# A nanobody against the antirestriction protein ArdA

The surface that this nanobody covers on ArdA, an antirestriction protein from Flavobacteriales, combines helical segments, a short strand and adjoining loops. It mixes exposed hydrophobic side chains with amides and charged groups.

The target sequence, possibly one domain of the protein, is: MENLMHSKVYVGTYAKYNNGSIKGNWIELSNFSSIEEFYEFCSELHADETDPEFMFQDWENIPSELISESNLSENIFSIIEKVSDLDYKNLEAFAAWISIGNHDIASDDIDSLFESFEDDYQGYYNSEEDFAYQ

The starting nanobody is: EVQLVESGGGTVQPGGSLRLSCEVSGTNFLILNAGWDRQAPGKQRELVATIYPSGRTTYADSVKGRFAISRDKDKNTVYLEMNNLKPEDTAVYYCDVELIDLDRDRTERSWGQGTQVTVSS

Modelled complex:
Amino acid sequence: MENLMHSKVYVGTYAKYNNGSIKGNWIELSNFSSIEEFYEFCSELHADETDPEFMFQDWENIPSELISESNLSENIFSIIEKVSDLDYKNLEAFAAWISIGNHDIASDDIDSLFESFEDDYQGYYNSEEDFAYQ
Amino acid sequence: EVQLVESGGGTVQPGGSLRLSCEVSGTNFLILNAGWDRQAPGKQRELVATIYPSGRTTYADSVKGRFAISRDKDKNTVYLEMNNLKPEDTAVYYCDVELIDLDRDRTERSWGQGTQVTVSS
């Protein structure tokens, strides 16, 4: 979770793989704000195919519930956006909160998830000298 | 092989404006992101602005509201419009491109040789 800003996916296609080719490339997800932007770039990467069926052949720094060989949860882009605004201390708190909770980050509404996090940890940081003044 | 050529630098007075250009040339590449770094004498190189594949942009806090990055996909050219220039903006400005070499299937990051911007007080 803390390394989500460095998340990356190796994007190939099933057609190339089935023909013995691993032609593709690593793509860092922080370059995109939505799954639509990501797939548009993947289509440019594999522009030699008219209707590519993308295959995620490897990945790094992505929670396992957000990705499989043929699927990437669009929530990852919202999560990356939210965590990019967190300082290190709050990012550690968020990672810990996710690890102990029963949260479905692949399917949950990410705005609601972060509201719940802030509510749960607002009491922890609910001091008159809050982090906005530090 | 991919080459980056910066232009548009020069000397201006405080409050002035400049437009930098970076032309990316070569064969069979795909730009993942592009931007500008700068380095003043005796200081560390710092990231100034980045443009992403969708056209989304980000800026260093020191230049927000004064600088604007853009690109022309047809010309493979990246621009930095610098307005309300200040003496602290004096630096060598480097075009900074991350691209995919489609022949070698690898990501590369390249910088140009730089263009000098001087804001004289």

Numbering runs sequentially along each chain and follows no antibody scheme. On the target, one helix presents E37, F41, E44 and L45, another carries S30 and N31, and the strand includes N25 and W26, with K23 in the preceding loop. The nanobody meets this surface with all three of its hypervariable loops, CDR1 to CDR3.

Every structure and outcome here is computed, with a model's assessment of the interface standing in for an assay. Each design is built on, and compared with, the best one so far, called the parent.

## 1. Position 107 in CDR3

Replacing T with N at position 107 gives a better predicted binder. The threonine hydrogen-bonds to target N25. Asparagine keeps that bond and also reaches the backbone of target W26, while the backbone of binder R106 gains a bond to N25. An amide, with both donor and acceptor groups, seems well matched to this strand. The design becomes the parent.

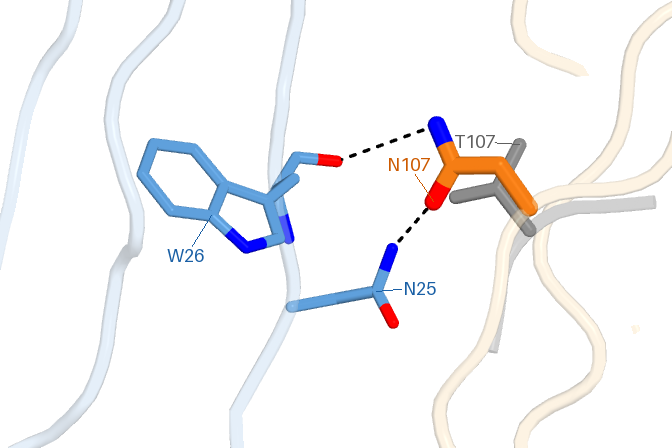
T to N at position 107 beside target N25 and W26, with the old side chain gray, the new one orange and target residues blue. Throughout, dashed lines are the polar contacts of just the one model drawn; the text counts only contacts that most of the models share.

## 2. Positions 53 and 100

P to V at position 53 in CDR2, together with I to V at position 100 in CDR3, is predicted to be tolerated. V53 rests against target F32 and F41, as proline does. The shorter V100 retains target N25 and F41 but loses L45, and binder S54 loses its hydrogen bond to target E37. Staying small and nonpolar may preserve enough of the fit, but the parent stands.

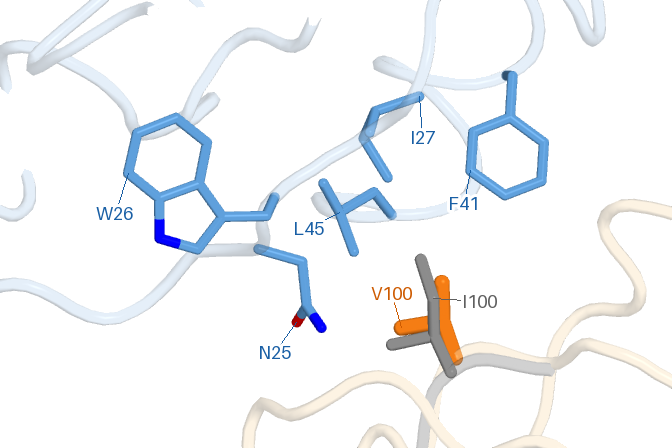
I to V at position 100, with target N25, I27, F41 and L45.

## 3. Position 31 in CDR1

With I to L at position 31, predicted affinity falls sharply. The isoleucine only grazes target F41, whereas leucine lies against F41, E44 and L45, and the nanobody settles differently. Binder N28 and S54 gain hydrogen bonds, but binder L30 loses target F41 and L45, and binder L32 loses target N31. The new leucine apparently competes with its neighbor for the same patch.

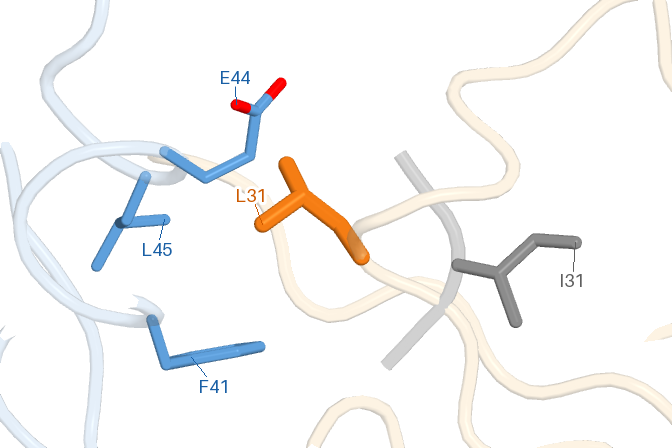
I to L at position 31 near target F41, E44 and L45, with the old binder superimposed on the new pose.

## 4. Position 100 in CDR3

I to Y at position 100 makes a far poorer predicted binder. Isoleucine fits among target N25, F41 and L45; with tyrosine, the model finds no reliable placement for the nanobody. Since valine is accommodated in design 2, the likely problem is a ring too large for the space between strand and helix.

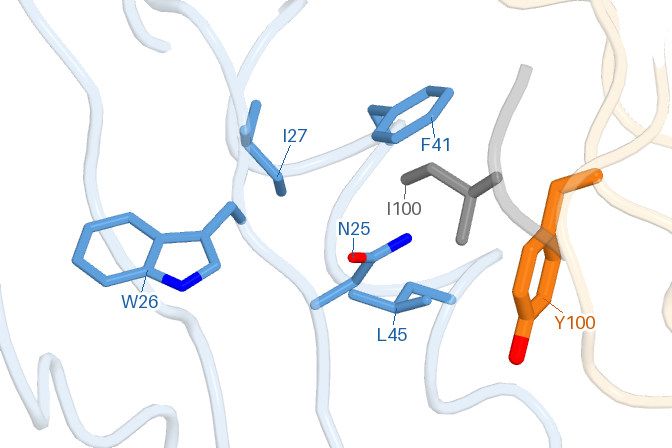
I to Y at position 100, with target N25, W26, I27, F41 and L45.

## 5. Position 32 in CDR1

L to W at position 32 is predicted to be severely damaging. The leucine nestles against target N31, F32 and F41. The tryptophan design yields no trustworthy complex, so its contacts cannot be read, but a rigid indole plausibly overfills the site.

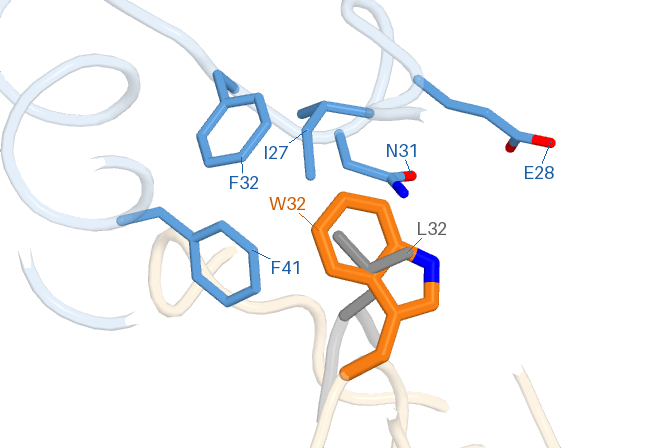
L to W at position 32, with target I27, E28, N31, F32 and F41.

## 6. Positions 56 and 100

Combining R to P at position 56 in CDR2 with I to Y at position 100 makes predicted affinity fall steeply. In the parent, R56 hydrogen-bonds to the backbone of target S30, which proline cannot do, and I100 sits between strand and helix. The new complex is too uncertain to interpret. Y100 alone has this effect in design 4, so the proline's contribution is unknown.

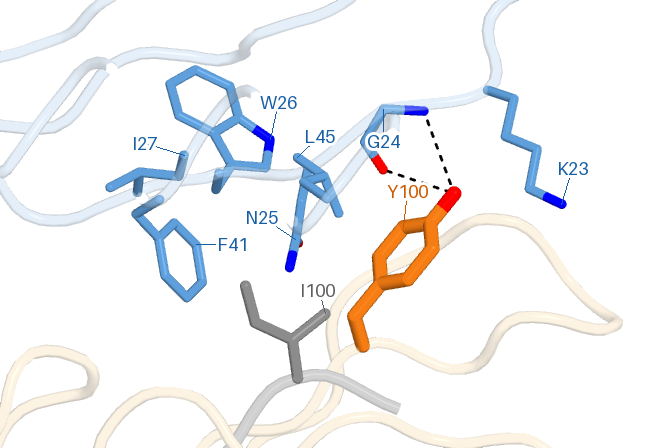
I to Y at position 100, with target K23 through I27, F41 and L45.

## 7. Position 30 in CDR1

The replacement of L with R at position 30 yields a poorer predicted binder. Leucine covers target F41, E44 and L45. Arginine keeps the first two and hydrogen-bonds to the E44 backbone, but gives up L45; binder R106 also loses its backbone bond to target N25. The polar gain does not seem to repay the lost hydrophobic contact.

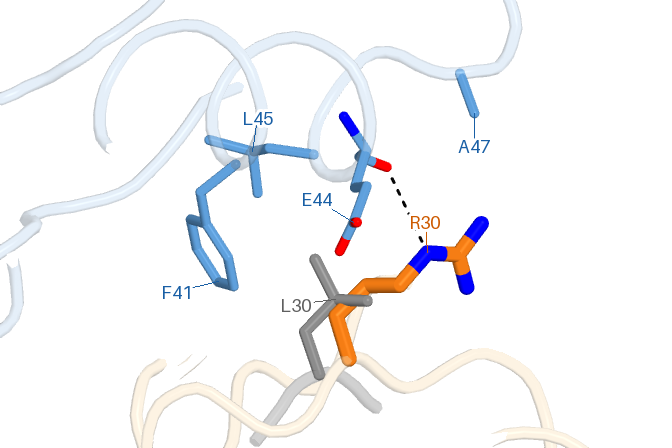
L to R at position 30, with target F41, E44, L45 and A47.

## 8. Position 30 in CDR1

Predicted affinity falls with L to V at position 30. Valine still meets target F41 and E44 but stops short of L45, and new contacts from binder R56 to target N31 and S33 do not compensate. Arginine and valine differ greatly yet both lose L45, which suggests that leucine's reach to this residue matters.

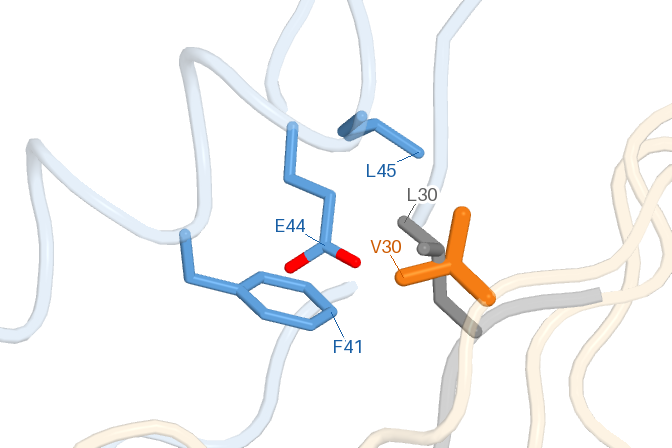
L to V at position 30, with target F41, E44 and L45.

## 9. Position 54 in CDR2

S to K at position 54 is predicted to be tolerated. Serine hydrogen-bonds to target E37. Lysine lies along E37 and forms salt bridges with E40 and E44, while binder P53 gains contact with target N31. The charges are complementary, but exposed ion pairs often repay little more than the cost of displacing water. The parent is retained.

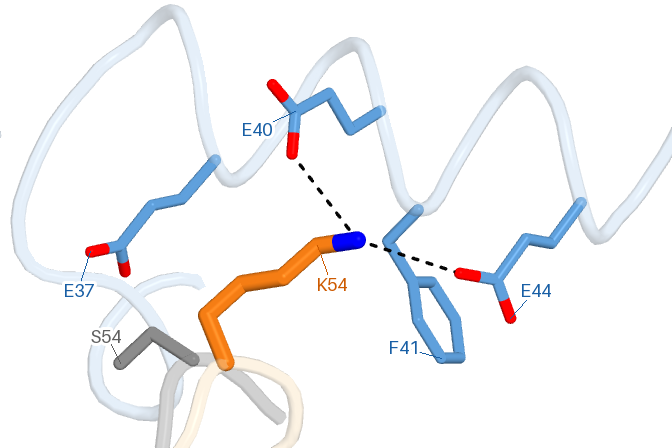
S to K at position 54, with target E37, E40, F41 and E44.

## 10. Positions 30 and 56

L to F at position 30 in CDR1, paired with R to H at position 56 in CDR2, gives a much poorer predicted binder. The parent uses these positions to cover the target helix at F41, E44 and L45 and to bond to the backbone of target S30. The model cannot place the new design with any certainty. Crowding by the phenyl ring is possible, but neither replacement is tested alone.

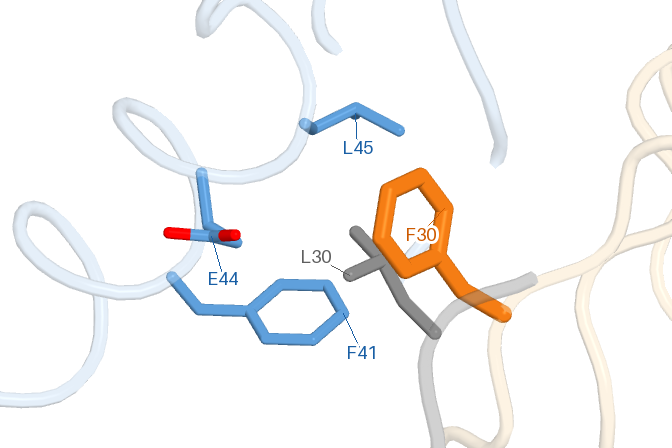
L to F at position 30, with target F41, E44 and L45.

## 11. Position 53 in CDR2

P to H at position 53 is predicted to be advantageous. Histidine keeps proline's contacts with target F32 and F41, extends to N31 and E37, and hydrogen-bonds to E37. The backbones of binder H53 and S54 now both bond to the backbone of target N31. S54 turns toward target F32 and S33, giving up its former side-chain contact with E37, and the salt bridge between framework K73 and target E44 disappears.

Removing proline frees a backbone NH, but so does valine in design 2, without a net gain. The imidazole, which can both contact aromatic rings and bond to a carboxylate, therefore probably matters too. This design is the new parent.

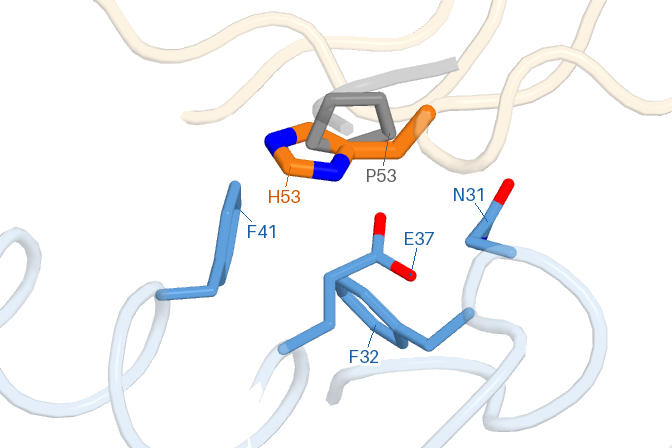
P to H at position 53, with target N31, F32, E37 and F41.

## 12. Positions 102 and 105 in CDR3

Predicted affinity rises when L to V at position 102 accompanies D to M at position 105. In the parent, L102 contacts target L45 and D105 lies against target K23. V102 only brushes those residues, while M105 stretches across K23, G24 and L45. A flexible nonpolar chain may suit this junction of loop and helix better than a carboxylate, although the two effects cannot be separated. Both replacements are carried forward.

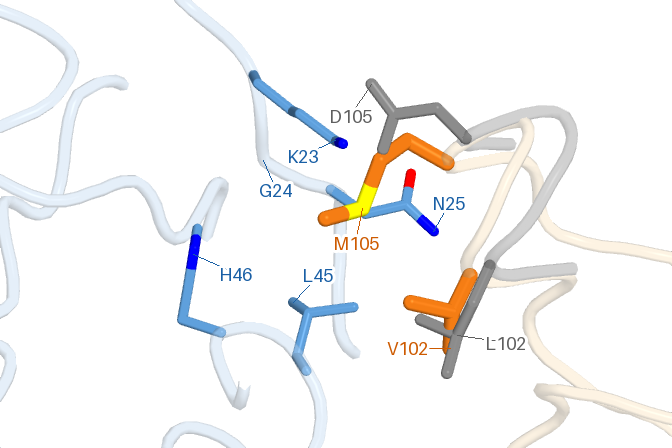
L to V at position 102 and D to M at position 105, with target K23, G24, N25, L45 and H46.

## 13. Position 106 in CDR3

R to H at position 106 leaves predicted affinity essentially unchanged. Both residues make only slight contact with target N25, so the side chain probably contributes little. The parent keeps its arginine.

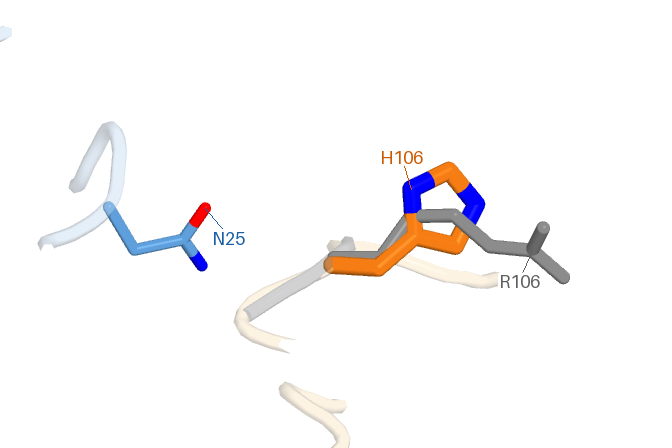
R to H at position 106, beside target N25.

## 14. Position 32 in CDR1

L to Y at position 32 produces a far poorer predicted binder. Tyrosine retains leucine's contacts with target N31, F32 and F41, adds I27, and hydrogen-bonds to the backbones of target W26 and E28. However, binder E98 now lies close to the like-charged target E28. That repulsion may contribute, but the similar outcome with tryptophan points to aromatic bulk as a shared problem.

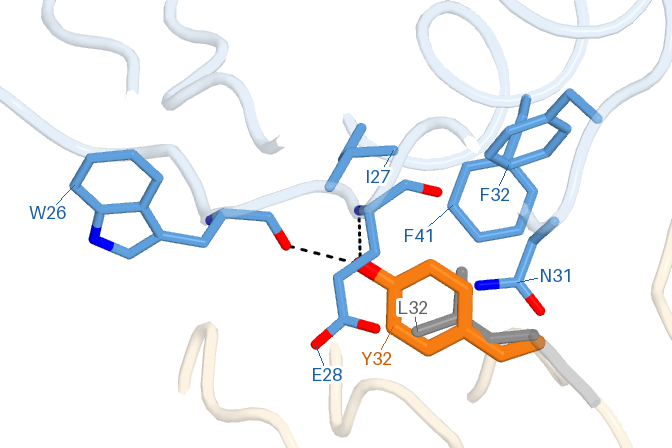
L to Y at position 32, with target W26, I27, E28, N31, F32 and F41.

## 15. Position 102 in CDR3

V to I at position 102 is predicted to be neutral. Like valine, isoleucine skims target K23 and L45, and it also grazes E44, while binder I100 loses contact with L45. The extra carbon seems to add little at this peripheral site, and valine stays.

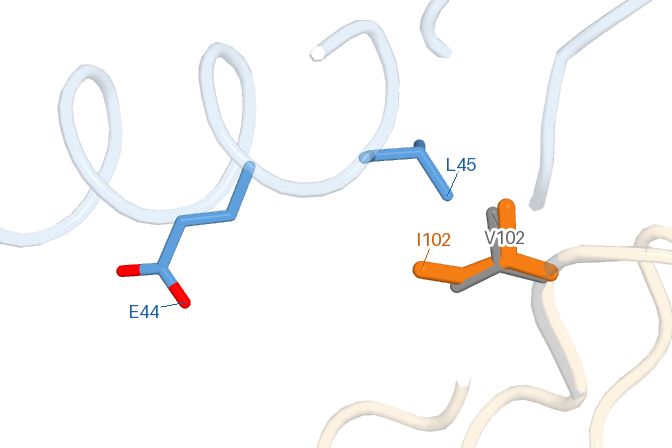
V to I at position 102, with target E44 and L45.

## 16. Position 56 in CDR2

The design with R to Y at position 56 is about as good a predicted binder as its parent. Arginine's bond to the backbone of target S30 is lost, and tyrosine finds no lasting partner. CDR3 also adjusts, with V102 taking over contact with target L45 from I100 and M105. The S30 bond appears dispensable, though the parent is kept.

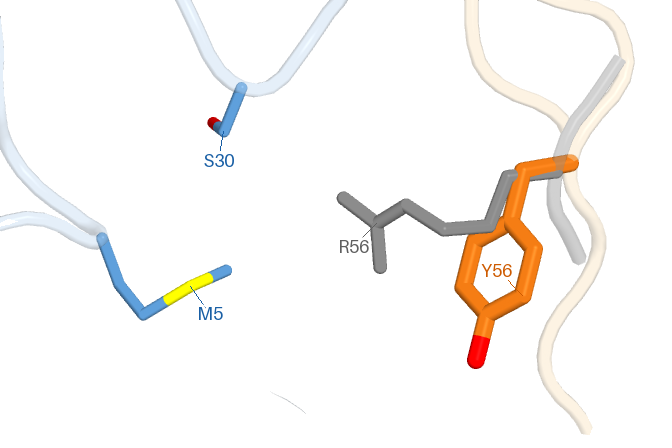
R to Y at position 56, with target M5 and S30.

## 17. Positions 52 and 54 in CDR2

Y to R at position 52 with S to T at position 54 is predicted to be strongly damaging. Y52 lies against target N31, whereas arginine bonds to the backbone of target S30. T54 touches target F32 and E37 but lacks serine's backbone bonds. Binder N33 and H53 also lose their bonds to target N31, and gains in CDR3, including a salt bridge from D103 to target K23, do not compensate. The unraveling around N31 is the likely cause, though it cannot be assigned to either replacement.

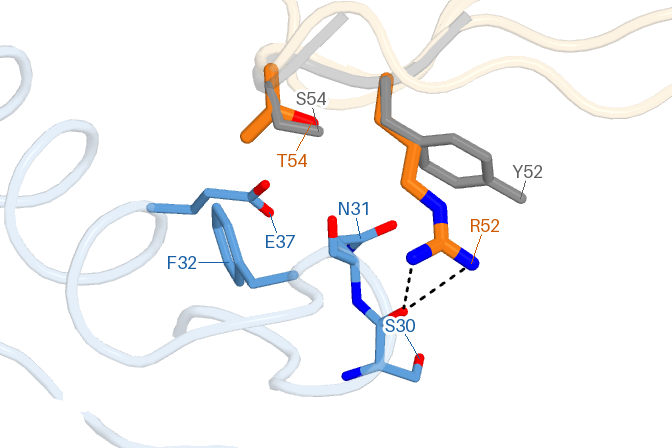
Y to R at position 52 and S to T at position 54 near target S30, N31, F32 and E37, with the old binder superimposed on the new pose.

## 18. Positions 54 and 106

S to N at position 54 in CDR2, with R to H at position 106 in CDR3, makes a poorer predicted binder. N54 keeps the backbone bond to target N31 and adds a bond to target S33, but loses the one to E37. Binder H53 loses its backbone bond to N31, binder L32 leaves target F32, and H106 gains a backbone bond to target N25.

Because H106 alone is neutral in design 13, asparagine is the likelier cause. Lysine is tolerated here in design 9, but beside P53; position 54 may be more constrained once H53 brings the loop against N31.

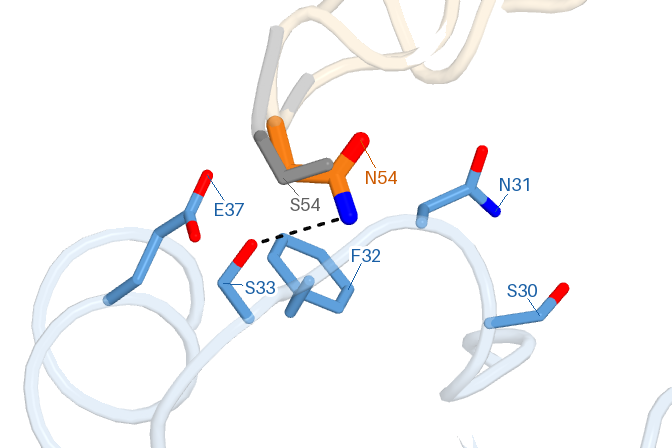
S to N at position 54, with target S30, N31, F32, S33 and E37.

## The resulting nanobody and the preferences of its target

Design 12 is the best overall, a far better predicted binder than the starting nanobody, with a confidently modelled interface. It carries T to N at position 107, P to H at 53, L to V at 102 and D to M at 105.

Its sequence is: EVQLVESGGGTVQPGGSLRLSCEVSGTNFLILNAGWDRQAPGKQRELVATIYHSGRTTYADSVKGRFAISRDKDKNTVYLEMNNLKPEDTAVYYCDVELIDVDRMRNERSWGQGTQVTVSS

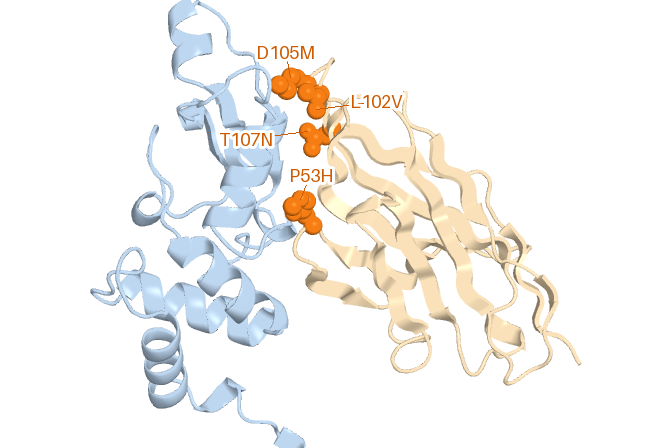
The whole final complex, with the target pale blue, the binder pale orange and side chains that differ from the start as orange spheres.

The predictions favor aliphatic side chains around target F41 and L45: leucine at binder positions 30 and 32 and isoleucine at 100, with isoleucine retained at 31. Methionine at 105, paired with valine at 102, extends this cover toward the target's K23 loop.

They also favor two polar anchors. Binder N33, Y52, H53 and S54 gather around target N31, with histidine reaching E37 as well, and the amide of binder N107 bonds to the strand at N25 and W26. Positions 56, 102 and 106 allow some variation.

The changes to avoid, on these predictions, are large aromatics at 32 and 100, side chains at 30 that miss L45, leucine at 31, and CDR2 replacements that loosen the hold on target N31. Extra salt bridges or hydrogen bonds do not by themselves raise predicted affinity; new contacts seem to help when the hydrophobic center and the N31 anchor stay intact.